Study notes: an antibody Fv against an anti-sigma factor antagonist

A single lysine stands out on this target: a positive charge set among mostly greasy neighbors. The target is an anti-sigma factor antagonist from Candidatus Cloacimonadota, and the sequence shown may be one domain of it. Proteins of this family help bacteria control transcription by binding anti-sigma factors.

Target sequence: MDLDFKKDNDIGIIKISGRLVVSNAREFKENINKYIEQSRFLVLDLTDMDYIDSLGLGSLINCYKSITENDGDLYIAGLQSKPKTLFQITKAYLIFSIFDNVEEAIASLKQKIFSAVSQS

The binder is an antibody Fv. H: marks its heavy chain and L: its light chain; residues without a prefix belong to the target. Numbering simply runs along each chain.

Starting design: VH: QVQLQESGPGLVKPSETLSLTCTVSGGSVSISLWSWIRQPPGKGLEWIGYILPNGIPAYNPSLKSRVTISVDTAKNQFSLNLNSVTAADTAVYYCARDPAITRTPSGENEIEAVWGQGTPVTVSS VL: DIVMTQSPLSLPVTPGEPASMSCRSSQSVVNRFGFDYLDWYLQKPGQSPQLLIYLASKRASGVSDRFSGSGSGTNFTLKISRVEAEDVGVYYCMQDGTEPYTFGPGTKVDIK

A model of the two together, with the target as the first chain:
């Protein structure tokens, strides 16, 4: 598993490459905690993630819960066929906002951030 | 291996609240979609609702004014409350985990759904 | 609400022979990603329901390859290639694509 992080203004973009599974969940958690401190609005770019197990999905759900508890949000982009099937079986789309590509996820999240500022 | 067990009173008086608890063992309530389903005597199955890992529930509209589903992560349990019961609420009540990926001893992923054994509830004065 | 119907409601079978049953939904159970949210459950006498088929055609863990699901949209079929005595019970289809989730009335399979 390889993680890459970059910012686009207030949005952190985390690219996950390879497999997200039980054997690397600790490494994932440690890195994600650092990224959440840098931005409370995240896009997970899963374009190069080719596999995820139930504990890997549990790690994503825990990340989502942590970020939303701090008035942030987390969007998913670029699900490949095997991870997409897991998200459909588990109905993870009821929790996460899922987009075909990173550009759509960023645009949608920017609009949400703008709307929240305009209402406060 | 995930197992579910319903517990609660088997007899409830009309107009009172039915309260059931589902205890989860061999897994965590925090990573799956958890459901309540009921089966009136000699009849089919009716979905009551679910609760998501993030604590957001959804309910059958026919029941939503009377039903609450909640989760207690510390006890690894989720619960059903159904207010203002009538004889029509007499049924066997099941808790269930919706289809999810599990890992076999060989390390392969498999898909299973798990249901409790069911608990009969009678609404009678 | 999506109404699920099943036929036949009663299906007498002979061990060793094939069996087939159908399920129809009043609306499509396909989500925006092209997945058919149609499950098949078996409730054996005195037991809770157990998952056989999910997403219309995929077998759950530990389910015999004698069971196969097919169909899409609003019409679905469950087939048993060779019935065994342990297959007796009520077979329910369920849609879980659109809330409220709804079950069919069941097909009761009995030995003839």
């Amino acid at each position: 598993m390889d993680l890459d992080f970059k910012k686009d203004n207030d949005i952190g973009i985390i690219k996950i490459s390879g497999r997200l599974v039980v054997s690397n969940a600790r490494e994932f958690k440690e890195n994600i905690n650092k990224y959440i401190e840098q931005s409370r609005f995240l896009v997970l770019d899963l374009t190069d993630m080719d596999y995820i197990d139930s504990l890997g999905l549990g790690s994503l759900i825990n990340c989502y819960k942590s970020i939303t508890e701090n008035d942030g949000d987390l969007y998913i982009a670029g699900l490949q066929s095997k991870p997409k099937t897991l998200f459909q079986i588990t109905k993870a789309y009821l929790i996460f906002s899922i987009f075909d590509n990173v550009e759509e996820a960023i645009a949608s999240l920017k609009q949400k951030i703008f709307s929240a500022v305009s209402q406060s | 291996q995930v197992q579910l067990q319903e517990s609660g009173p088997g007899l409830v008086k009309p107009s009172e609240t039915l309260s059931l608890t589902c205890t989860v063992s061999g897994g965590s309530v925090s990573i799956s979609l958890w459901s309540w389903i009921r089966q009136p005597p000699g009849k089919g199955l009716e979905w009551i609702g679910y609760i998501l890992p993030n604590g957001i529930p959804a309910y059958n509209p026919s029941l939503k004014s009377r039903v609450t589903i909640s989760v207690d992560t510390a006890k690894n349990q989720f619960s059903l409350n159904l207010n203002s019961v009538t004889a029509a609420d007499t049924a066997v009540y099941y808790c269930a985990r919706d289809p999810a990926i599990t890992r076999t001893p060989s390390g392969e992923n498999e898909i299973e759904a798990v249901w409790g054994q069911g608990t009969p509830v009678t609404v009678s004065s | 609400d999506i109404v699920m119907t099943q036929s036949p409601l009663s299906l007498p079978v002979t061990p060793g022979e094939p069996a087939s049953m159908s399920c129809r939904s009043s609306q499509s159970v396909v989500n925006r990603f092209g997945f058919d949210y149609l499950d098949w459950y078996l409730q054996k006498p005195g037991q809770s329901p157990q998952l056989l088929i999910y997403l219309a055609s995929k077998r759950a863990s530990g389910v015999s390859d004698r069971f196969s699901g097919s169909g899409s949209g609003t019409n679905f079929t469950l087939k048993i290639s060779r019935v065994e005595a342990e297959d007796v019970g009520v077979y329910y289809c369920m849609q879980d694509g659109t809330e409220p989730y709804t079950f069919g009335p069941g097909t009761k399979v009995d030995i003839k």

The lysine is Lys91. In the starting model, H:Asp98 and L:Asp96 form salt bridges with it, while H:Leu33, L:Tyr37 and L:Tyr101 pack against it. Around it, H:Tyr50, H:Leu52 and H:Pro53 cover Leu94, Ile95 and Ile61, and H:Ile111 and L:Tyr54 cover Ile89. The first light-chain loop lies over Gln88. Every structure here is a model, and every gain, loss or tie is a computed estimate, not a measurement.

Each mutant is compared with the current lead, which at first is the starting design.

1. Q: L:Phe35 sits in the first light-chain loop, packed on Lys84 and Gln88. Is binding to the target enhanced by the L:Phe35Asn mutant?
A: No, it is predicted to be essentially unaltered, so the current lead stays. The smaller, polar Asn keeps only a slight touch on Gln88. Nearby, L:Tyr37 loses its hydrogen bonds to Gln88, and L:Asn31 shifts from Gln88 to Tyr93. The new contacts with Tyr93 may offset what is lost, though that is an inference.

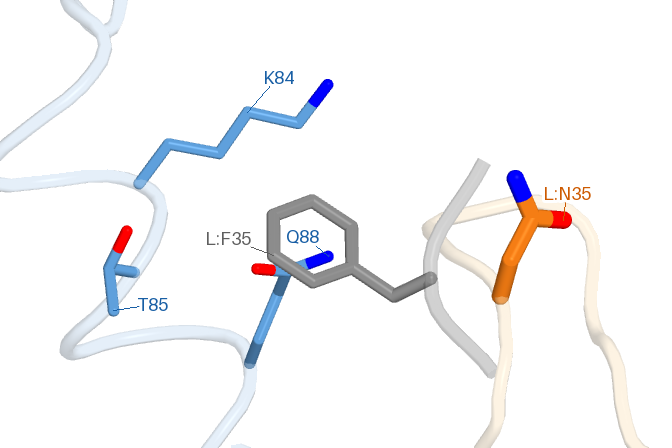
Close-up of L:Phe35Asn with target residues Lys84, Thr85 and Gln88; the old side chain is gray, the new one orange and the target blue. Each close-up shows one of several predicted models, with close polar atoms joined by dashes; the text follows the consensus of the predictions, so the two can differ.

2. Q: H:Ile101, in the third heavy-chain loop, packs on Leu86; H:Ala113, in the same loop, has no steady contact. Is the H:Ile101Gln + H:Ala113Asp mutant predicted to be the better binder here?
A: No, it is predicted comparable, and neither mutation is carried forward. H:Gln101 still packs on Leu86 and adds hydrogen bonds to Ser54, while H:Asp113 touches nothing steadily. L:Tyr37 loses its packing on Lys91, which may cancel part of the gain. With two mutations made together, their separate effects cannot be read.

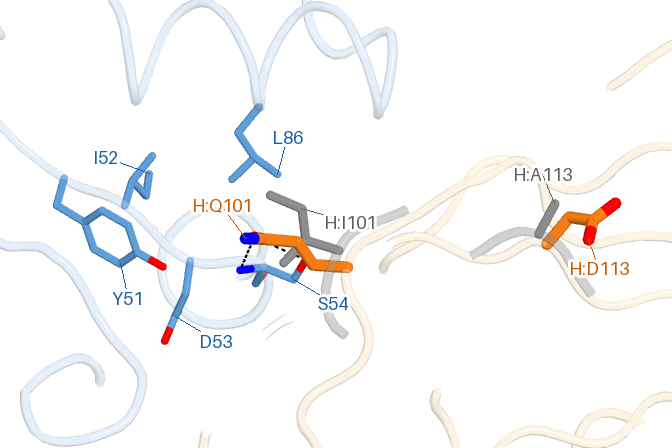
Close-up of H:Ile101Gln + H:Ala113Asp with target residues Tyr51, Ile52, Asp53, Ser54 and Leu86.

3. Q: H:Ala100, also in the third heavy-chain loop, lies at the fringe of Ile89 and Thr90. Would the H:Ala100Thr mutant bind the target less well than the current lead?
A: No, about as well, by prediction; the current lead is unchanged. Thr is slightly larger and adds a hydroxyl, yet it makes only a faint contact with Thr90 and none with Ile89. A position that contributes so little before and after probably has little influence on binding.

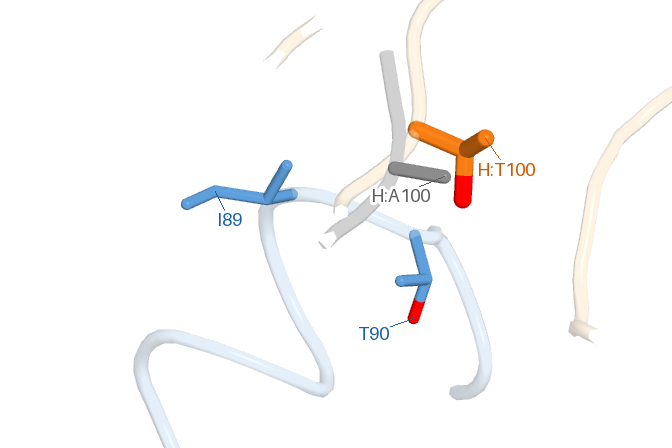
Close-up of H:Ala100Thr with target residues Ile89 and Thr90.

4. Q: H:Ile56, in the second heavy-chain loop, has no steady contact. L:Tyr37, in the first light-chain loop, hydrogen-bonds to Gln88 and packs on Gln88, Lys91 and Tyr93. Were the binder to carry H:Ile56Lys + L:Tyr37Asn, how would it fare against the target relative to the current lead?
A: Likely better, according to the models, and both mutations join the current lead. This is surprising on contacts alone: L:Asn37 keeps one hydrogen bond to Gln88 but gives up the packing of the larger ring, and H:Lys56 still reaches nothing steadily. L:Phe33 moves from Gln88 to Lys84, and L:Phe35 gains Thr85. These shifts do not clearly explain the gain, and neither mutation can be credited alone.

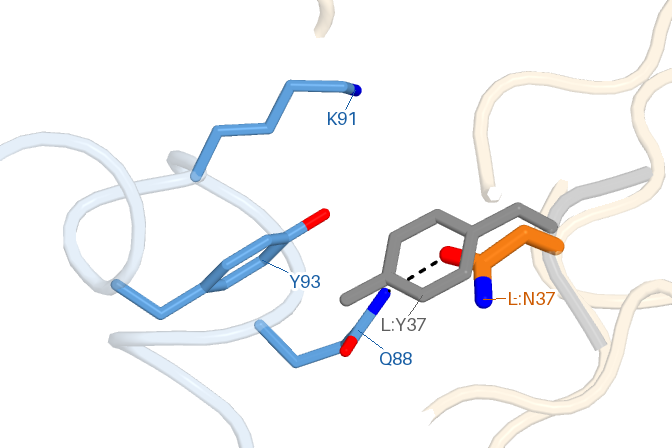
Close-up of L:Tyr37Asn with target residues Gln88, Lys91 and Tyr93.

5. Q: H:Pro99 follows the key H:Asp98 in the third heavy-chain loop and grazes Ile89 and Thr90. Does H:Pro99Lys reduce the binder's affinity for the target?
A: No, it is predicted to raise it, and the mutation is carried forward. The modelled contacts do not say why. H:Lys99 places a positive charge close to Lys91, also positive, which by itself should be unfavorable. Whatever helps here is not visible in the listed contacts.

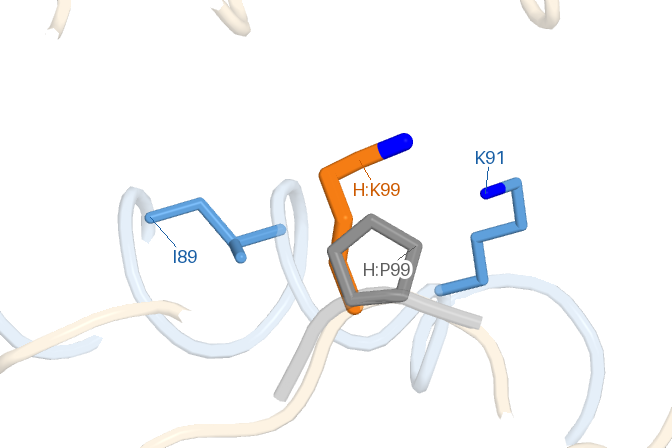
Close-up of H:Pro99Lys with target residues Ile89 and Lys91.

6. Q: H:Ile111, late in the third heavy-chain loop, packs on Ile89. Is binding to the target enhanced by the H:Ile111Leu mutant?
A: No, the prediction is essentially unaltered binding, and Ile stays. Leu packs on Ile89 just as Ile does, although L:Leu55 loses its own contact with that residue. The two side chains are alike in size and greasiness, which probably explains the tie.

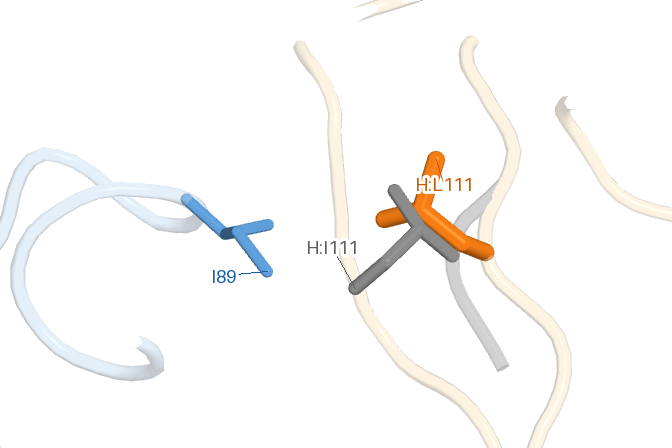
Close-up of H:Ile111Leu with target residue Ile89.

7. Q: In the current lead, H:Ile101 packs on Leu86 and Thr90. Is the H:Ile101Leu mutant predicted to be the better binder here?
A: No, it is predicted comparable, so Ile stays. Leu keeps Leu86, trades Thr90 for Asp53, and the residue's backbone now hydrogen-bonds to Ser54. H:Lys99 also packs on Ile89. One greasy side chain replaces another of the same size, so a near-even exchange is a reasonable reading.

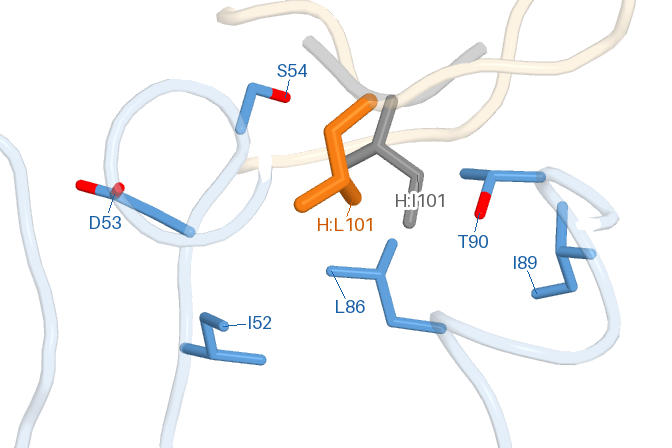
Close-up of H:Ile101Leu with target residues Ile52, Asp53, Ser54, Leu86, Ile89 and Thr90.

8. Q: H:Lys99 sits near Lys91 with the same charge. Would the H:Lys99Ser mutant bind the target less well than the current lead?
A: No, about as well, by prediction, and Lys is kept. Ser removes the like charge and packs on Thr90, while H:Ile101 gains Ile89 and the backbone of L:Asp96 hydrogen-bonds to Lys91. Against that, H:Asp98 loses its salt bridge with Lys91. The gains and the loss may roughly balance.

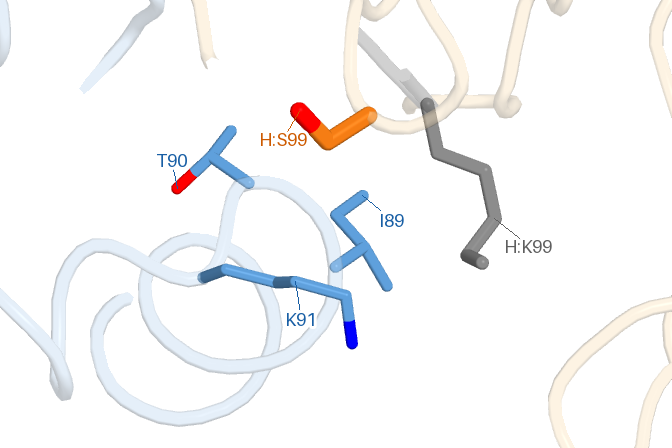
Close-up of H:Lys99Ser with target residues Ile89, Thr90 and Lys91.

9. Q: H:Asn54, in the second heavy-chain loop, only brushes Tyr64 and Ile95. Were the binder to carry H:Asn54Met, how would it fare against the target relative to the current lead?
A: Likely on par with it, in the computed ranking, so Asn remains. The longer, less polar Met packs properly on both Tyr64 and Ile95, yet the prediction does not improve. The contacts alone do not show what offsets this extra packing.

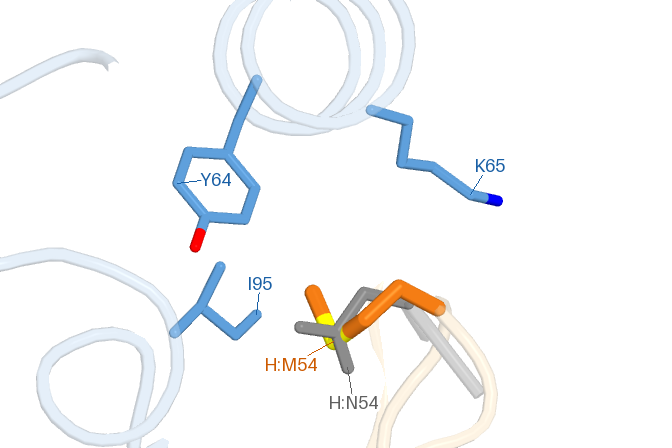
Close-up of H:Asn54Met with target residues Tyr64, Lys65 and Ile95.

10. Q: H:Ile31, in the first heavy-chain loop, grazes Ile61. Does H:Ile31Val reduce the binder's affinity for the target?
A: No, it is predicted to leave it as it is, and Ile is retained. Val is one carbon shorter and has no steady contact with the target. The original contact was already slight, so there was probably little to lose.

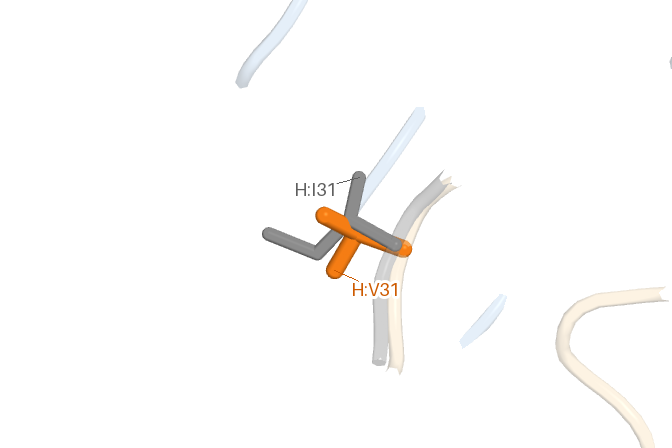
Close-up of H:Ile31Val, with no target residue close enough to be drawn.

11. Q: L:Tyr101, in the third light-chain loop, lays its aromatic ring against Lys91. Is binding to the target enhanced by the L:Tyr101Ser mutant?
A: No, it is predicted to be diminished, and Tyr is kept. Ser is too small to replace the ring and has no steady contact, and L:Asp96 also loses its packing on Lys91. H:Lys99 gains Ile89 and L:Phe33 gains Gln88, but these do not make up the difference. Losing aromatic cover over Lys91 is the likely reason.

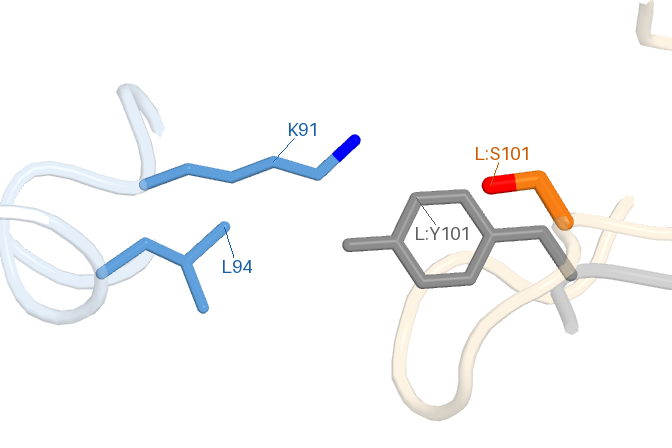
Close-up of L:Tyr101Ser with target residues Lys91 and Leu94.

12. Q: L:Phe35 now packs on Lys84, Thr85 and Gln88. Is the L:Phe35Gln mutant predicted to be the better binder here?
A: No, it is predicted worse, so Phe stays. Gln gives up that packing for one hydrogen bond to Thr85. New contacts elsewhere, including H:Asn109 on Tyr51 and L:Asn31 on Gln88, do not rescue it. Asn was tolerated here in the starting design, when L:37 was still Tyr; the ring of Phe35 may matter more now that its neighbor is the smaller Asn.

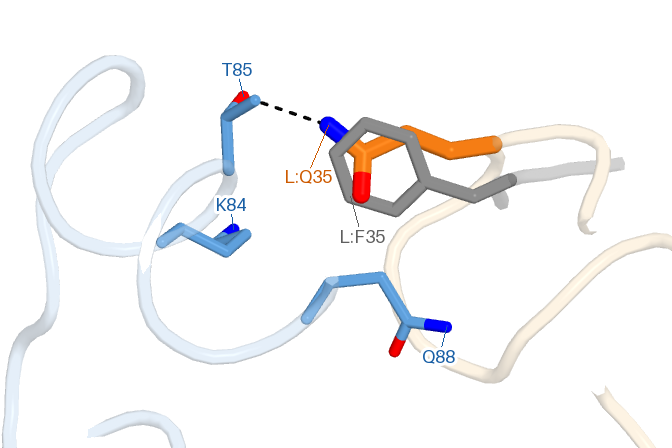
Close-up of L:Phe35Gln with target residues Lys84, Thr85 and Gln88.

13. Q: H:Ile101 packs on Leu86 and Thr90, and H:Ile111 packs on Ile89. Would the H:Ile101Gly + H:Ile111Thr mutant bind the target less well than the current lead?
A: No, about as well, by prediction, and neither mutation is adopted. Gly has no side chain to pack, but its backbone hydrogen-bonds to Ser54. H:Thr111 still covers Ile89, and H:Lys99 now packs there too. Those contacts may compensate for the lost bulk, though the two mutations cannot be judged separately.

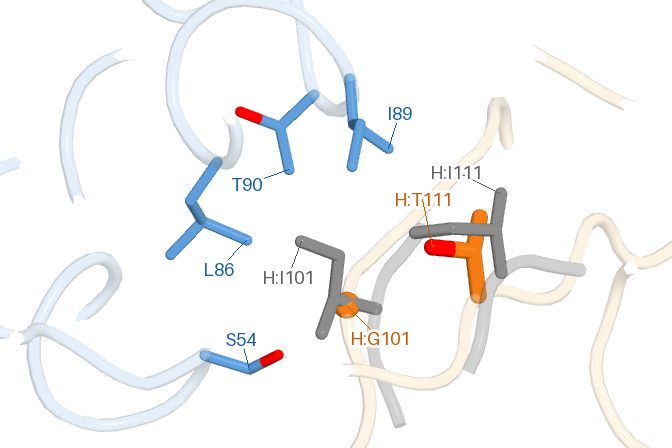
Close-up of H:Ile101Gly + H:Ile111Thr with target residues Ser54, Leu86, Ile89 and Thr90.

14. Q: H:Arg103, in the third heavy-chain loop, forms a salt bridge with Asp53 in the starting model, but in the current lead it only skims Val22, Asp53 and Ser54. Were the binder to carry H:Arg103Lys, how would it fare against the target relative to the current lead?
A: Likely on par with it, by computation, so Arg stays. Lys is equally peripheral, just reaching Tyr51 and Asp53, while H:Lys99 packs on Ile89. The positive charge near Asp53 is preserved, which fits the lack of change.

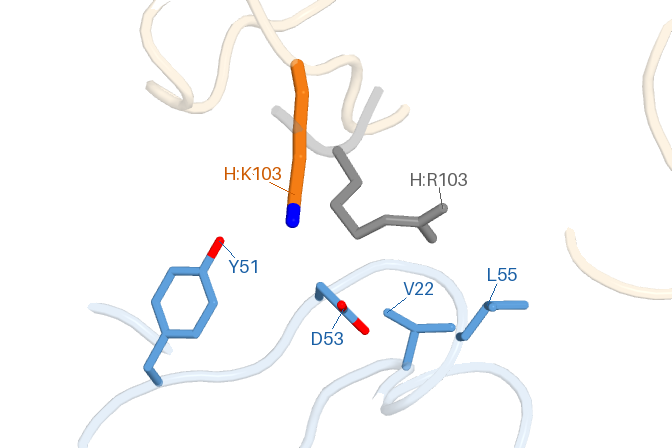
Close-up of H:Arg103Lys with target residues Val22, Tyr51, Asp53 and Leu55.

15. Q: H:Ile101 returns, this time with H:Ala113 left alone. Does H:Ile101Gln reduce the binder's affinity for the target?
A: No, it is predicted to raise it, and Gln joins the current lead. Its side chain hydrogen-bonds to Ser54, including the backbone there, and packs on both Ser54 and Leu86, giving up Thr90. Leu and Gly offered Ser54 only a backbone hydrogen bond, so a polar side chain that also covers Leu86 is a plausible advantage. The earlier tie with Gln came in a different background and alongside H:Ala113Asp, so the cause of that difference stays open.

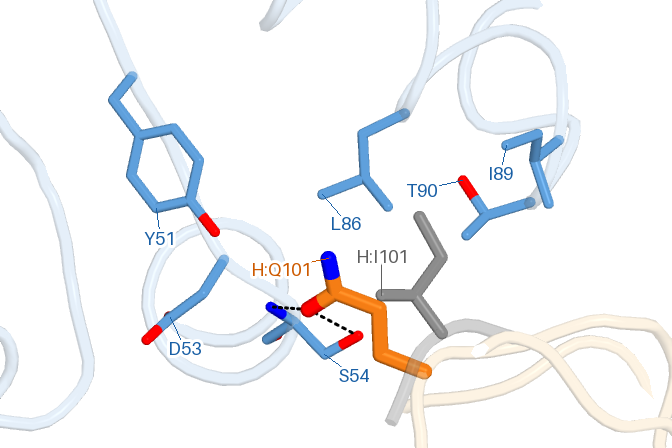
Close-up of H:Ile101Gln with target residues Tyr51, Asp53, Ser54, Leu86, Ile89 and Thr90.

16. Q: L:Asn31, in the first light-chain loop, hydrogen-bonds to Gln88. Is binding to the target enhanced by the L:Asn31Leu mutant?
A: No, it is predicted to be essentially unaltered, and Asn stays. Leu cannot make that hydrogen bond with its side chain, but it packs on Tyr93 instead. A polar contact is exchanged for a greasy one, apparently at little net cost.

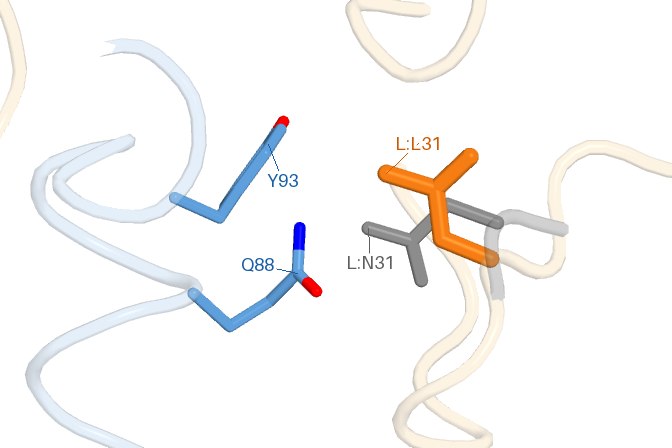
Close-up of L:Asn31Leu with target residues Gln88 and Tyr93.

The best design overall is therefore the lead from trial 15. It carries H:Ile56Lys, L:Tyr37Asn, H:Pro99Lys and H:Ile101Gln, and is predicted to be far better than the starting design.

Final design: VH: QVQLQESGPGLVKPSETLSLTCTVSGGSVSISLWSWIRQPPGKGLEWIGYILPNGKPAYNPSLKSRVTISVDTAKNQFSLNLNSVTAADTAVYYCARDKAQTRTPSGENEIEAVWGQGTPVTVSS VL: DIVMTQSPLSLPVTPGEPASMSCRSSQSVVNRFGFDNLDWYLQKPGQSPQLLIYLASKRASGVSDRFSGSGSGTNFTLKISRVEAEDVGVYYCMQDGTEPYTFGPGTKVDIK

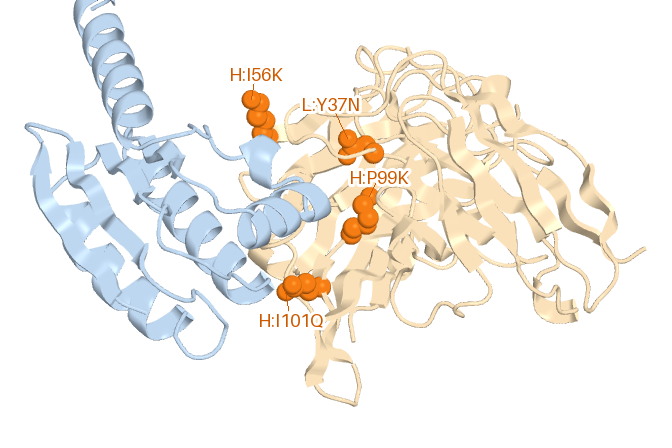
The whole final complex, with the target pale blue, the binder pale orange and the side chains that differ from the start shown as orange spheres.

What does this target want from a binder? The predictions favor building around Lys91. Acidic side chains at H:98 and L:96 suit its charge, although neither was mutated, so their value is inferred from contacts. An aromatic side chain at L:101 has direct support: avoid shrinking it to Ser.

At H:101, the predictions favor a side chain that hydrogen-bonds to Ser54 while covering Leu86. Gln does both, with the caution that it only tied when paired with H:Ala113Asp. At L:35, keep the aromatic ring in the final background and avoid Gln; Asn was tolerated only in the starting one. H:111 needs something that covers Ile89, and Ile and Leu serve equally well. Greasy or aromatic residues at H:50, H:52 and H:53 cover Leu94, Ile95 and Ile61, but were never tested.

Some lessons stay open. Lys at H:99 is predicted to beat Pro, yet it ties with Ser and sits near a like charge, so it is no general rule. H:Lys56 and L:Asn37 came together, and their shares are unknown. Finally, avoid judging a mutation by added contact alone: Met at H:54 packed more and gained nothing.